The starting design is a 76-residue helical minibinder that lays its fourth helix against a helix of its target, the [ribosomal protein S5]-alanine N-acetyltransferase from Betaproteobacteria, while its acidic tail reaches toward the target's strands. Every structure and every verdict on binding here comes from computation, not measurement.

Target: MAHLRALSGLPELSTARLSLRLARPAMADAMARFLADNWTGHLDRWSPPAGPGWFEPAFWRARLERSEFEWRSGTAARFVVQPLGPESGEVIGSINLTNVVRGPFQACHLGYQIARSHEGQGLMHEALDALVAFAFREMRLHRIMANYVPTNARSAKLLDRLGFVREGLAKDYLFIDGAWRDHVLTAKTFAAFEQDWLDVPGR

Starting design: MIKLENMTYDEFYEKIKKLYTTEEEKRRFDRIVERYGEDLYRIAKYIIKKLGNLTDKDFKLAFEGFLVFSEYEDDF

Folding the sequences together gives this model.
Amino acid sequence: MAHLRALSGLPELSTARLSLRLARPAMADAMARFLADNWTGHLDRWSPPAGPGWFEPAFWRARLERSEFEWRSGTAARFVVQPLGPESGEVIGSINLTNVVRGPFQACHLGYQIARSHEGQGLMHEALDALVAFAFREMRLHRIMANYVPTNARSAKLLDRLGFVREGLAKDYLFIDGAWRDHVLTAKTFAAFEQDWLDVPGR
Amino acid sequence: MIKLENMTYDEFYEKIKKLYTTEEEKRRFDRIVERYGEDLYRIAKYIIKKLGNLTDKDFKLAFEGFLVFSEYEDDF
């Protein structure tokens, strides 16, 4: 089981091989490097187009300030994936829990990326197994949605193994790799969600 | 260097606009202004508070990095 530790008030988890840390400004250089090294021919196949500054540390210094703010305001939780070691280490992936909506919804979206050199080693499964549990038990969410381009066989297999269930197909969902791409819609729900975690009025 | 102490929004707007020089950059700036309006000044003050003095290039990069156009930018 992953070990949760909240240094400086920001969550981080440890698994057998990984440190999963909420993204913070100190990681800006490592984040920019991760994207620059992995974008062309790998991440760009499955991601919307990179904007100006996507590979620049100054862009990421401010983006990661915003990521920390999103955590504190409860609207997103954006993690970097690192090998076990110090916070200053290499970034080899990211896992983002976004669009957190409470009330009768209690759900979020999940997105993730991994470096080309670290594919095929079970690392993203190890990471997501920990962070999905964190989203359900610590963030007290009932439902996590994850969508993928139909030809993304790695994501299809990964989400299936993690217990996500297909709910549909969204036509022309996102502009990716030169075209509007359909996405398979999947979700996972948390049967042990406690009703007194709800923040709906008039219970 | 962008310094915002005691600057009005109009003074801020004119100073930031000058950082966007090509036609593509100007179109991007227009979209930023349309989306964020007067919040841009508050955002710029926050960036300078957190990151300190920046070159014009780095400020423009940081400014755009803090602004989020879509939550899908880094999703699959």

The binder's Leu51, Leu61 and Phe66 cover a target patch that includes Ala58, Phe59, Ala62 and Arg66. Its backbone hydrogen-bonds to target Arg63 and Arg66, and its Glu73 and Asp74 form salt bridges with Arg63 and Arg78, respectively. Each trial mutates the best binder so far, the parent sequence.

In the aspartate 56 to glutamate variant, the predicted interaction with the target is strengthened. Neither side chain, in the fourth helix, makes a steady contact, so the interface offers no explanation, though glutamate generally suits helices better. Glu56 joins the parent sequence.

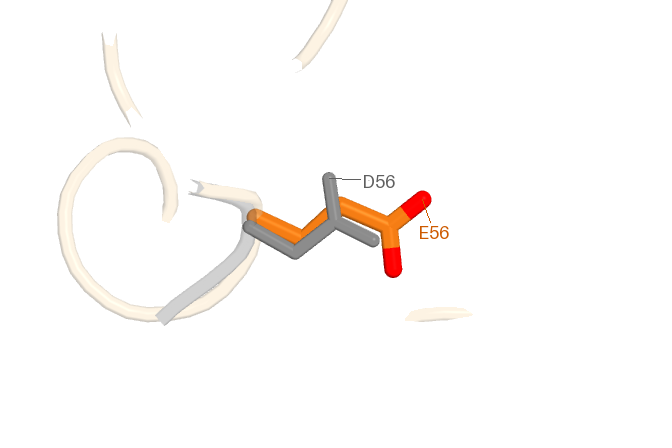
Aspartate 56 to glutamate, with the old side chain gray and the new one orange; target residues, blue in the close-ups, are too distant to appear here. Only one of the repeated predictions is pictured each time, with dashes for its possible hydrogen bonds; the text counts only contacts that most of the models share.

The next trial combines arginine 28 to lysine, alanine 62 to valine, leucine 67 to proline and glutamate 73 to glycine, and modelled affinity falls sharply. No reliable pose emerges. Proline could distort the helix where Leu67 hydrogen-bonds to target Arg63, and glycine cannot reproduce Glu73's salt bridge to that arginine, but neither is tested alone.

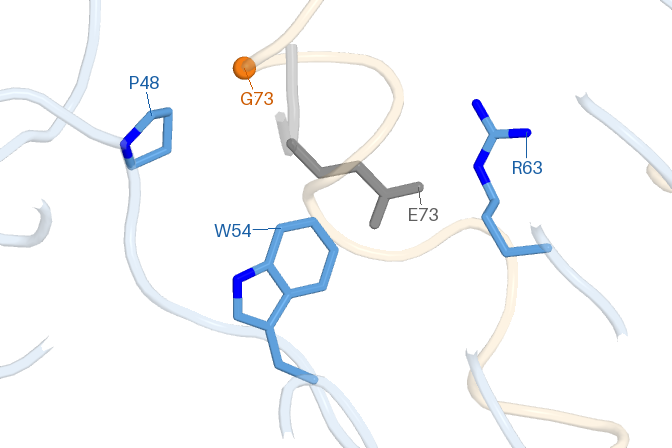
Glutamate 73 to glycine, with target Pro48, Trp54 and Arg63.

With aspartate 75 to histidine in place, predicted binding is about the same as for the parent sequence. This tail residue trades a hydrogen bond to target Thr98 for packing on Leu174, apparently an even exchange. Asp75 stays.

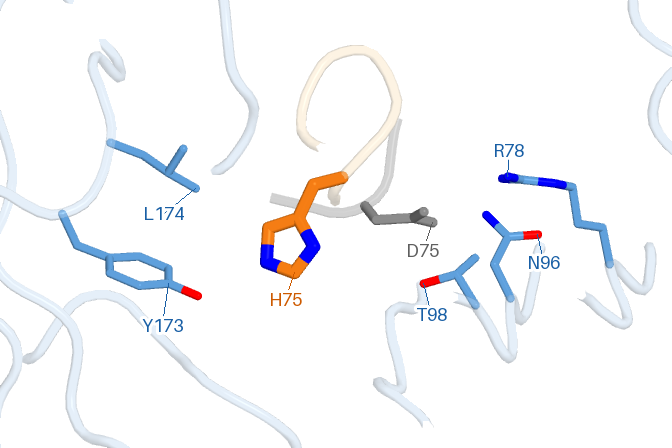
Aspartate 75 to histidine, with target Arg78, Thr98, Tyr173 and Leu174.

Together, aspartate 58 to serine, glutamate 71 to glutamine, tyrosine 72 to leucine and aspartate 74 to lysine are a large loss for computed binding. Packing on target Ala58 and Leu174 dwindles, the Arg78 salt bridge goes, and binder Gly65 loses its hydrogen bond to Arg63. The damage may well be cumulative.

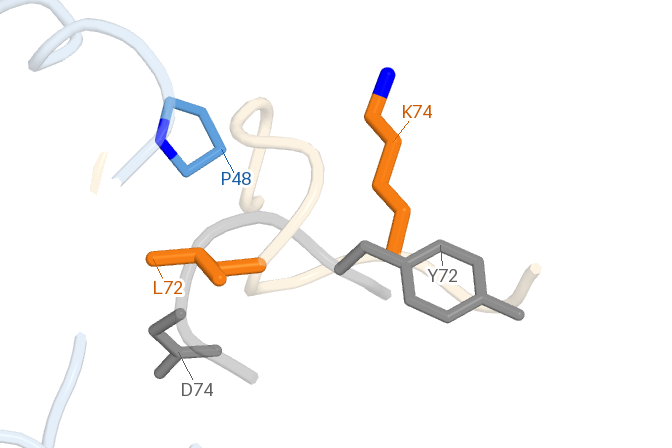
Aspartate 74 to lysine and tyrosine 72 to leucine near target Pro48, with the old binder laid onto the new pose.

The variant with tyrosine 9 to phenylalanine and phenylalanine 66 to tyrosine is predicted to behave like the parent sequence, and is set aside. Position 9 makes no steady contact. Tyr66 keeps a ring on target Ala62 and Arg66 and adds Glu65, though its backbone hydrogen bond disappears. So does binder Asp74's salt bridge, which therefore seems dispensable.

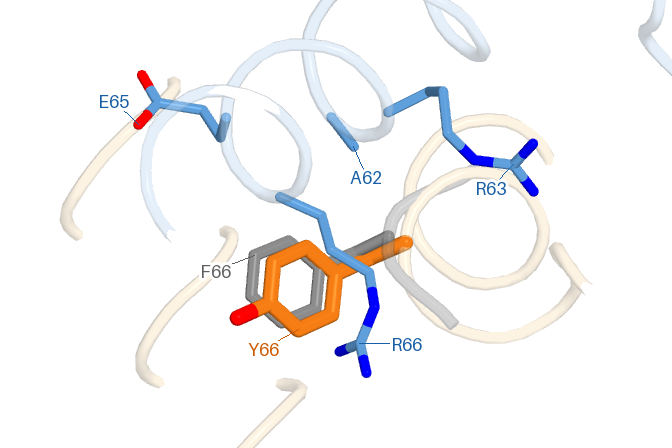
Phenylalanine 66 to tyrosine, with target Ala62, Arg63, Glu65 and Arg66.

With isoleucine 16 to valine, valine 68 to alanine, glutamate 71 to leucine and aspartate 74 to glutamate, the computed interaction is preserved. Positions 16 and 71 have no steady partner, while the smaller Ala68 rests on target Arg63 instead of Arg66. The Arg78 salt bridge and binder Gly65's hydrogen bond both go without net cost. The parent sequence stands.

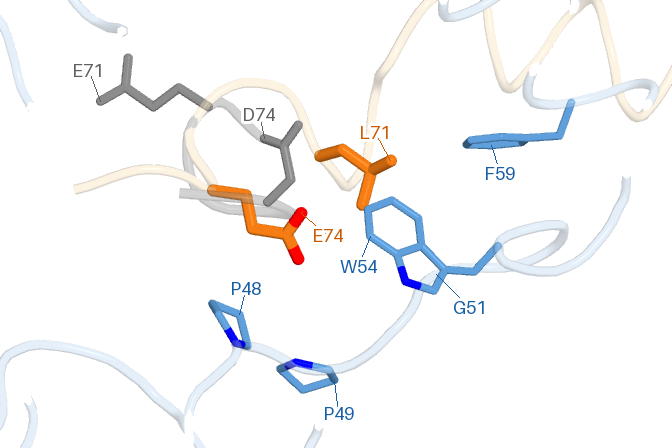
Aspartate 74 to glutamate and glutamate 71 to leucine near target Pro48, Trp54 and Phe59, with the old binder laid onto the new pose.

The model suggests that tyrosine 36 to histidine plus phenylalanine 66 to arginine leaves affinity far lower than before. It finds no dependable pose. Binder Tyr36 only grazes the target, so the likelier cause is position 66, where a positive charge replaces a well-packed ring beside the target's own arginines.

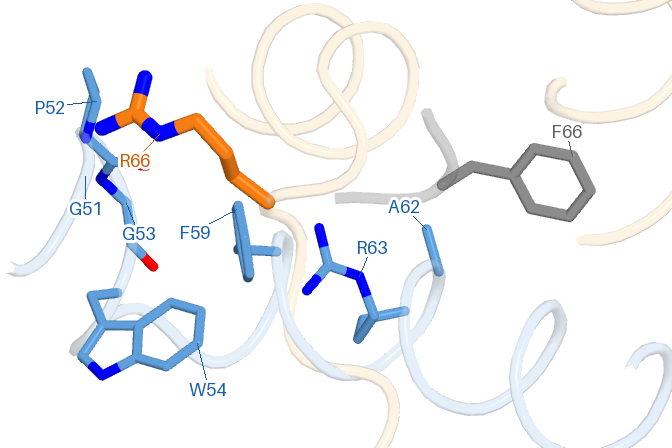
Phenylalanine 66 to arginine, laid onto the earlier pose, with target Trp54, Phe59, Ala62 and Arg63.

With arginine 28 to glutamate, aspartate 58 to serine, leucine 67 to histidine and glutamate 71 to aspartate in place, predicted binding is much weaker. Three of the original residues touch the target, at Pro52, Ala58 and Arg63, respectively. The variant cannot be placed with confidence, and the blame cannot be divided.

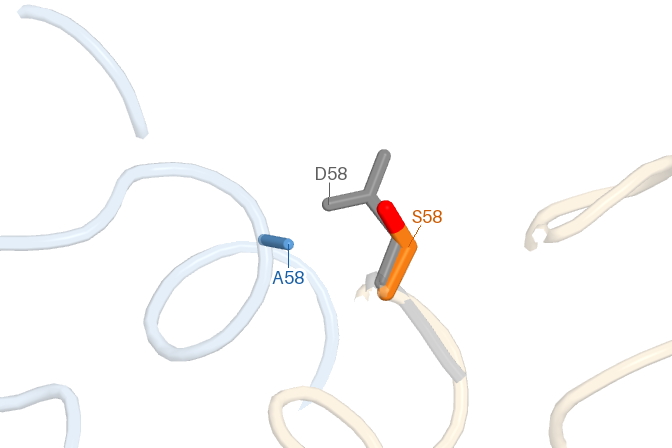
Aspartate 58 to serine, with target Ala58.

Combining tyrosine 46 to lysine, leucine 67 to aspartate, aspartate 74 to leucine and aspartate 75 to glutamate is a heavy loss for modelled binding. Again there is no trustworthy pose. The tail tolerates other substitutions at 74 and 75, so suspicion falls more on Leu67. Its target contact runs through the backbone, but its side chain may help support the helix.

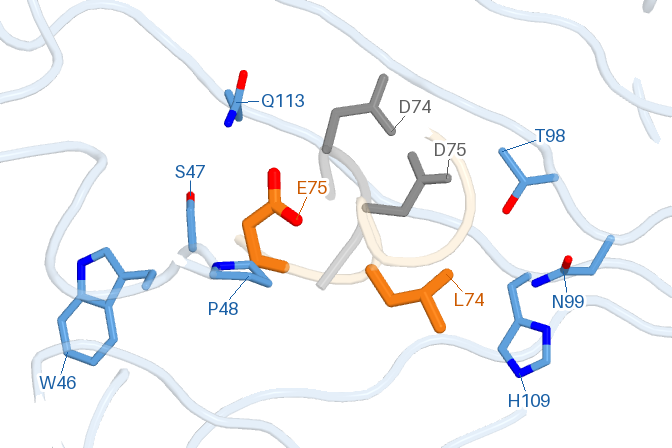
Aspartate 75 to glutamate and aspartate 74 to leucine, laid onto the earlier pose, with target Pro48, Thr98, Asn99 and His109.

The variant with tyrosine 36 to tryptophan and glutamate 73 to aspartate is predicted to be a poorer binder. Either ring at 36 merely brushes target Arg66. The shorter Asp73 still lies on Trp54 but pairs with Arg78 instead of Arg63, suggesting that the acid's reach matters as well as its charge.

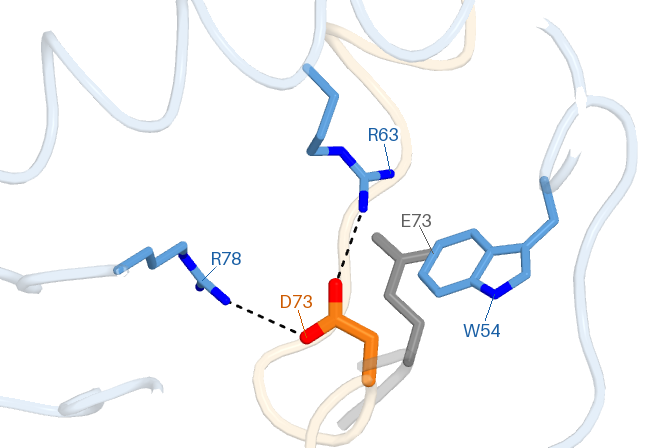
Glutamate 73 to aspartate, with target Trp54, Arg63 and Arg78.

In the variant carrying tyrosine 46 to lysine, leucine 61 to isoleucine, glutamate 71 to tyrosine and glutamate 73 to tyrosine, the computed interaction is greatly weakened. Ile61 keeps leucine's partners, and positions 46 and 71 have little contact to lose. The clearest change is that Tyr73 abandons target Trp54 and Arg63 for Pro48. New backbone hydrogen bonds from binder Asp75 to Thr98 and Asn99 evidently do not compensate.

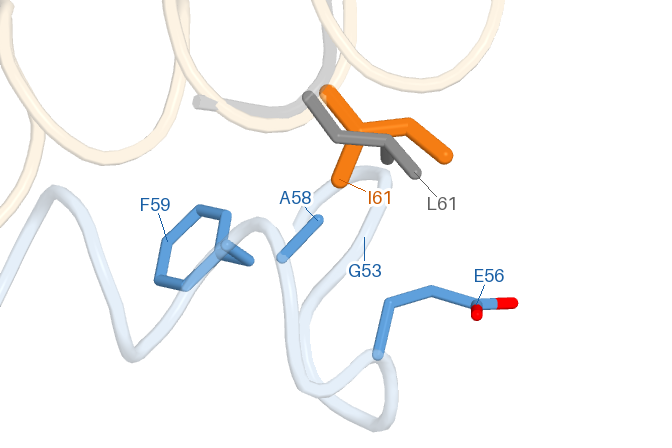
Leucine 61 to isoleucine, with target Gly53, Glu56, Ala58 and Phe59.

The model suggests that phenylalanine 66 to leucine, on its own, leaves affinity far lower. Leucine still touches target Ala62 and Arg66, but the backbone hydrogen bond goes, as does binder Lys50's packing on Glu65. Since the tyrosine variant drops that bond harmlessly, the important loss is probably the broad, flat ring.

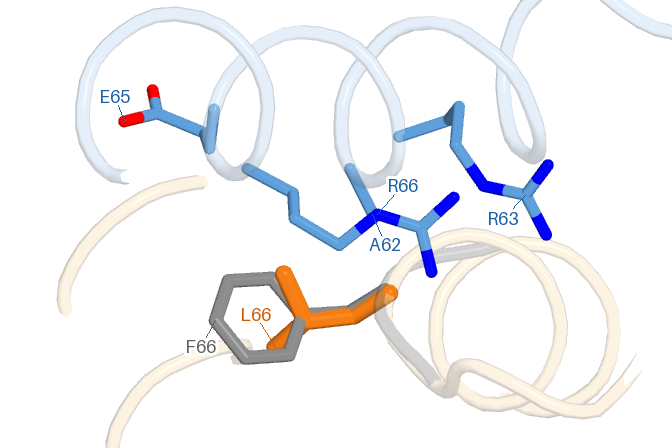
Phenylalanine 66 to leucine, with target Ala62, Arg63, Glu65 and Arg66.

With serine 70 to aspartate in place, predicted binding is about unchanged. Neither residue, late in the fourth helix, steadily engages the target, so the added charge has no partner. The parent sequence keeps serine.

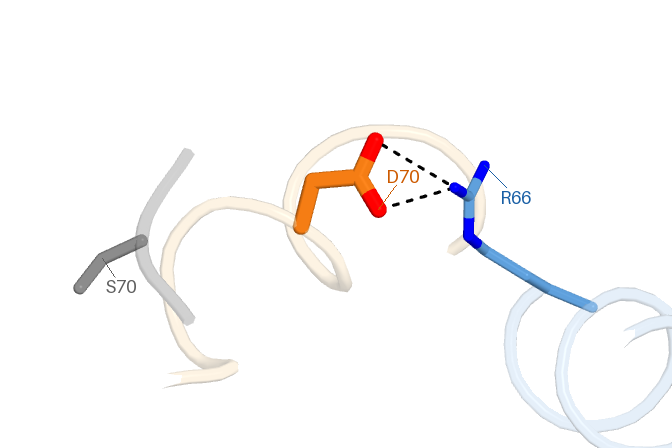
Serine 70 to aspartate near target Arg66, with the old binder laid onto the new pose.

Together, phenylalanine 66 to tyrosine, valine 68 to alanine, phenylalanine 69 to proline and serine 70 to aspartate are a gain for computed binding. The pose shifts, and Asp70 now forms salt bridges with target Arg63, Arg66 and Arg78, despite lying near the target's like-charged Glu70. Ala68's backbone hydrogen-bonds to Arg63 and Arg66, while binder Leu61 leaves Phe59 and Asp74 leaves Arg78. Proline may reshape the helix end so the acid can reach, but it is never tested alone. All four mutations are carried forward.

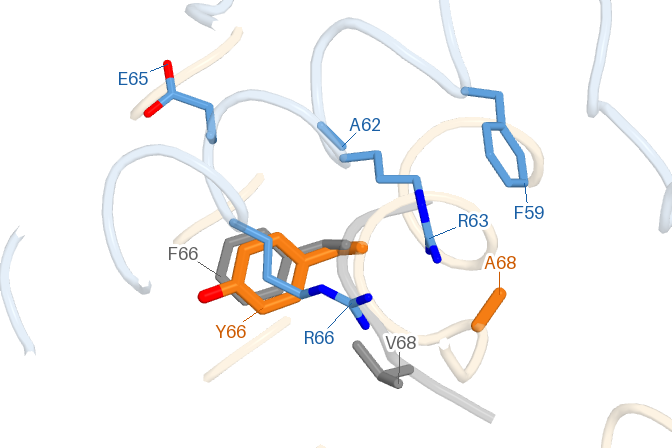
Phenylalanine 66 to tyrosine and valine 68 to alanine, with target Phe59, Ala62, Arg63, Glu65 and Arg66.

The variant with leucine 51 to methionine, leucine 61 to valine, alanine 62 to aspartate and glycine 65 to glutamine is predicted to be a badly compromised binder. No convincing pose is found. All four positions face the target helix, and charge at 62 or bulk at 65 could plausibly prevent a close approach.

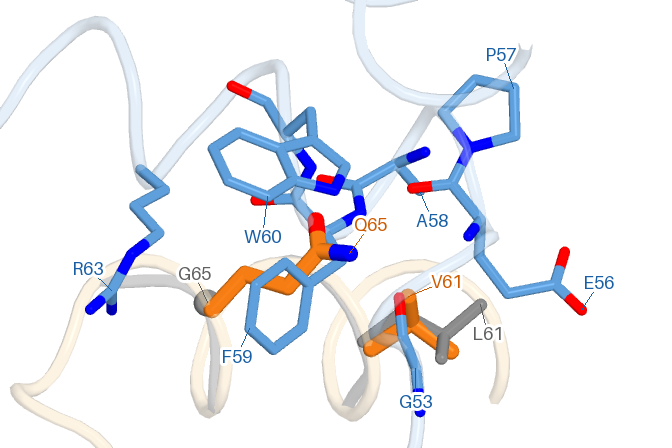
Glycine 65 to glutamine and leucine 61 to valine, laid onto the earlier pose, with target Glu56, Ala58, Phe59 and Arg63.

With threonine 8 to asparagine and glutamate 71 to isoleucine, the modelled interaction is strengthened. Neither new residue steadily touches the target, and Glu71's contact with Pro48 disappears, so the effect seems indirect. The pose shifts again: binder Leu61 and Ala68 pack on target Phe59 and Pro69 settles on Arg63, while the backbone hydrogen bonds from Gly65 and Ala68 are lost. Both mutations are kept.

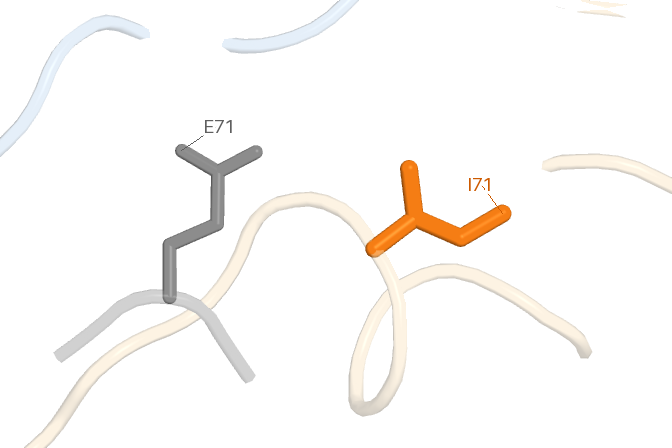
Glutamate 71 to isoleucine, with the old binder laid onto the new pose and no target residue close enough to draw.

This is the best design of the run, with a confidently modelled interface and far better predicted binding than the start. It carries Asn8, Glu56, Tyr66, Ala68, Pro69, Asp70 and Ile71.

Final design: MIKLENMNYDEFYEKIKKLYTTEEEKRRFDRIVERYGEDLYRIAKYIIKKLGNLTEKDFKLAFEGYLAPDIYEDDF

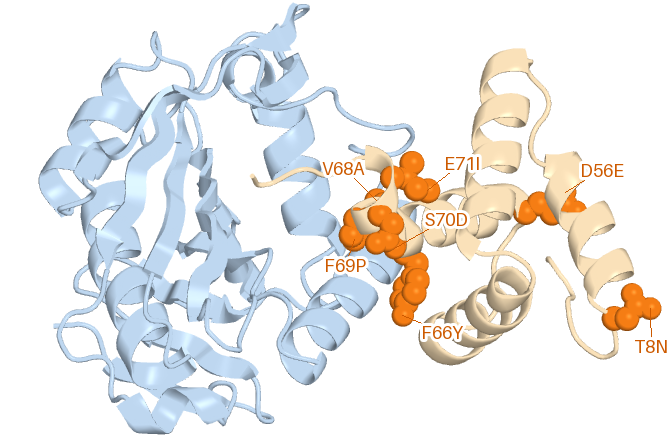
The final complex, target pale blue and binder pale orange, with side chains that differ from the start as orange spheres.

For this target, the predictions favor close nonpolar packing on its helix, with acids placed to meet its arginines. The clearest preference is for an aromatic ring at binder position 66, over target Ala62 and Arg66. Around it, the favored arrangement has leucines at 51 and 61, small residues at 62 and 65, and Ala68 and Pro69 against target Phe59 and Arg63. Binder Asp70 pairs with Arg66 once the pose allows it, and Glu73 spans Trp54 and Arg63, while tail positions 74 and 75 are more forgiving. The predictions argue against losing the ring at 66 and, less firmly because these mutations never come alone, against replacing Leu67 or Glu73 or putting charge at 62 or bulk at 65.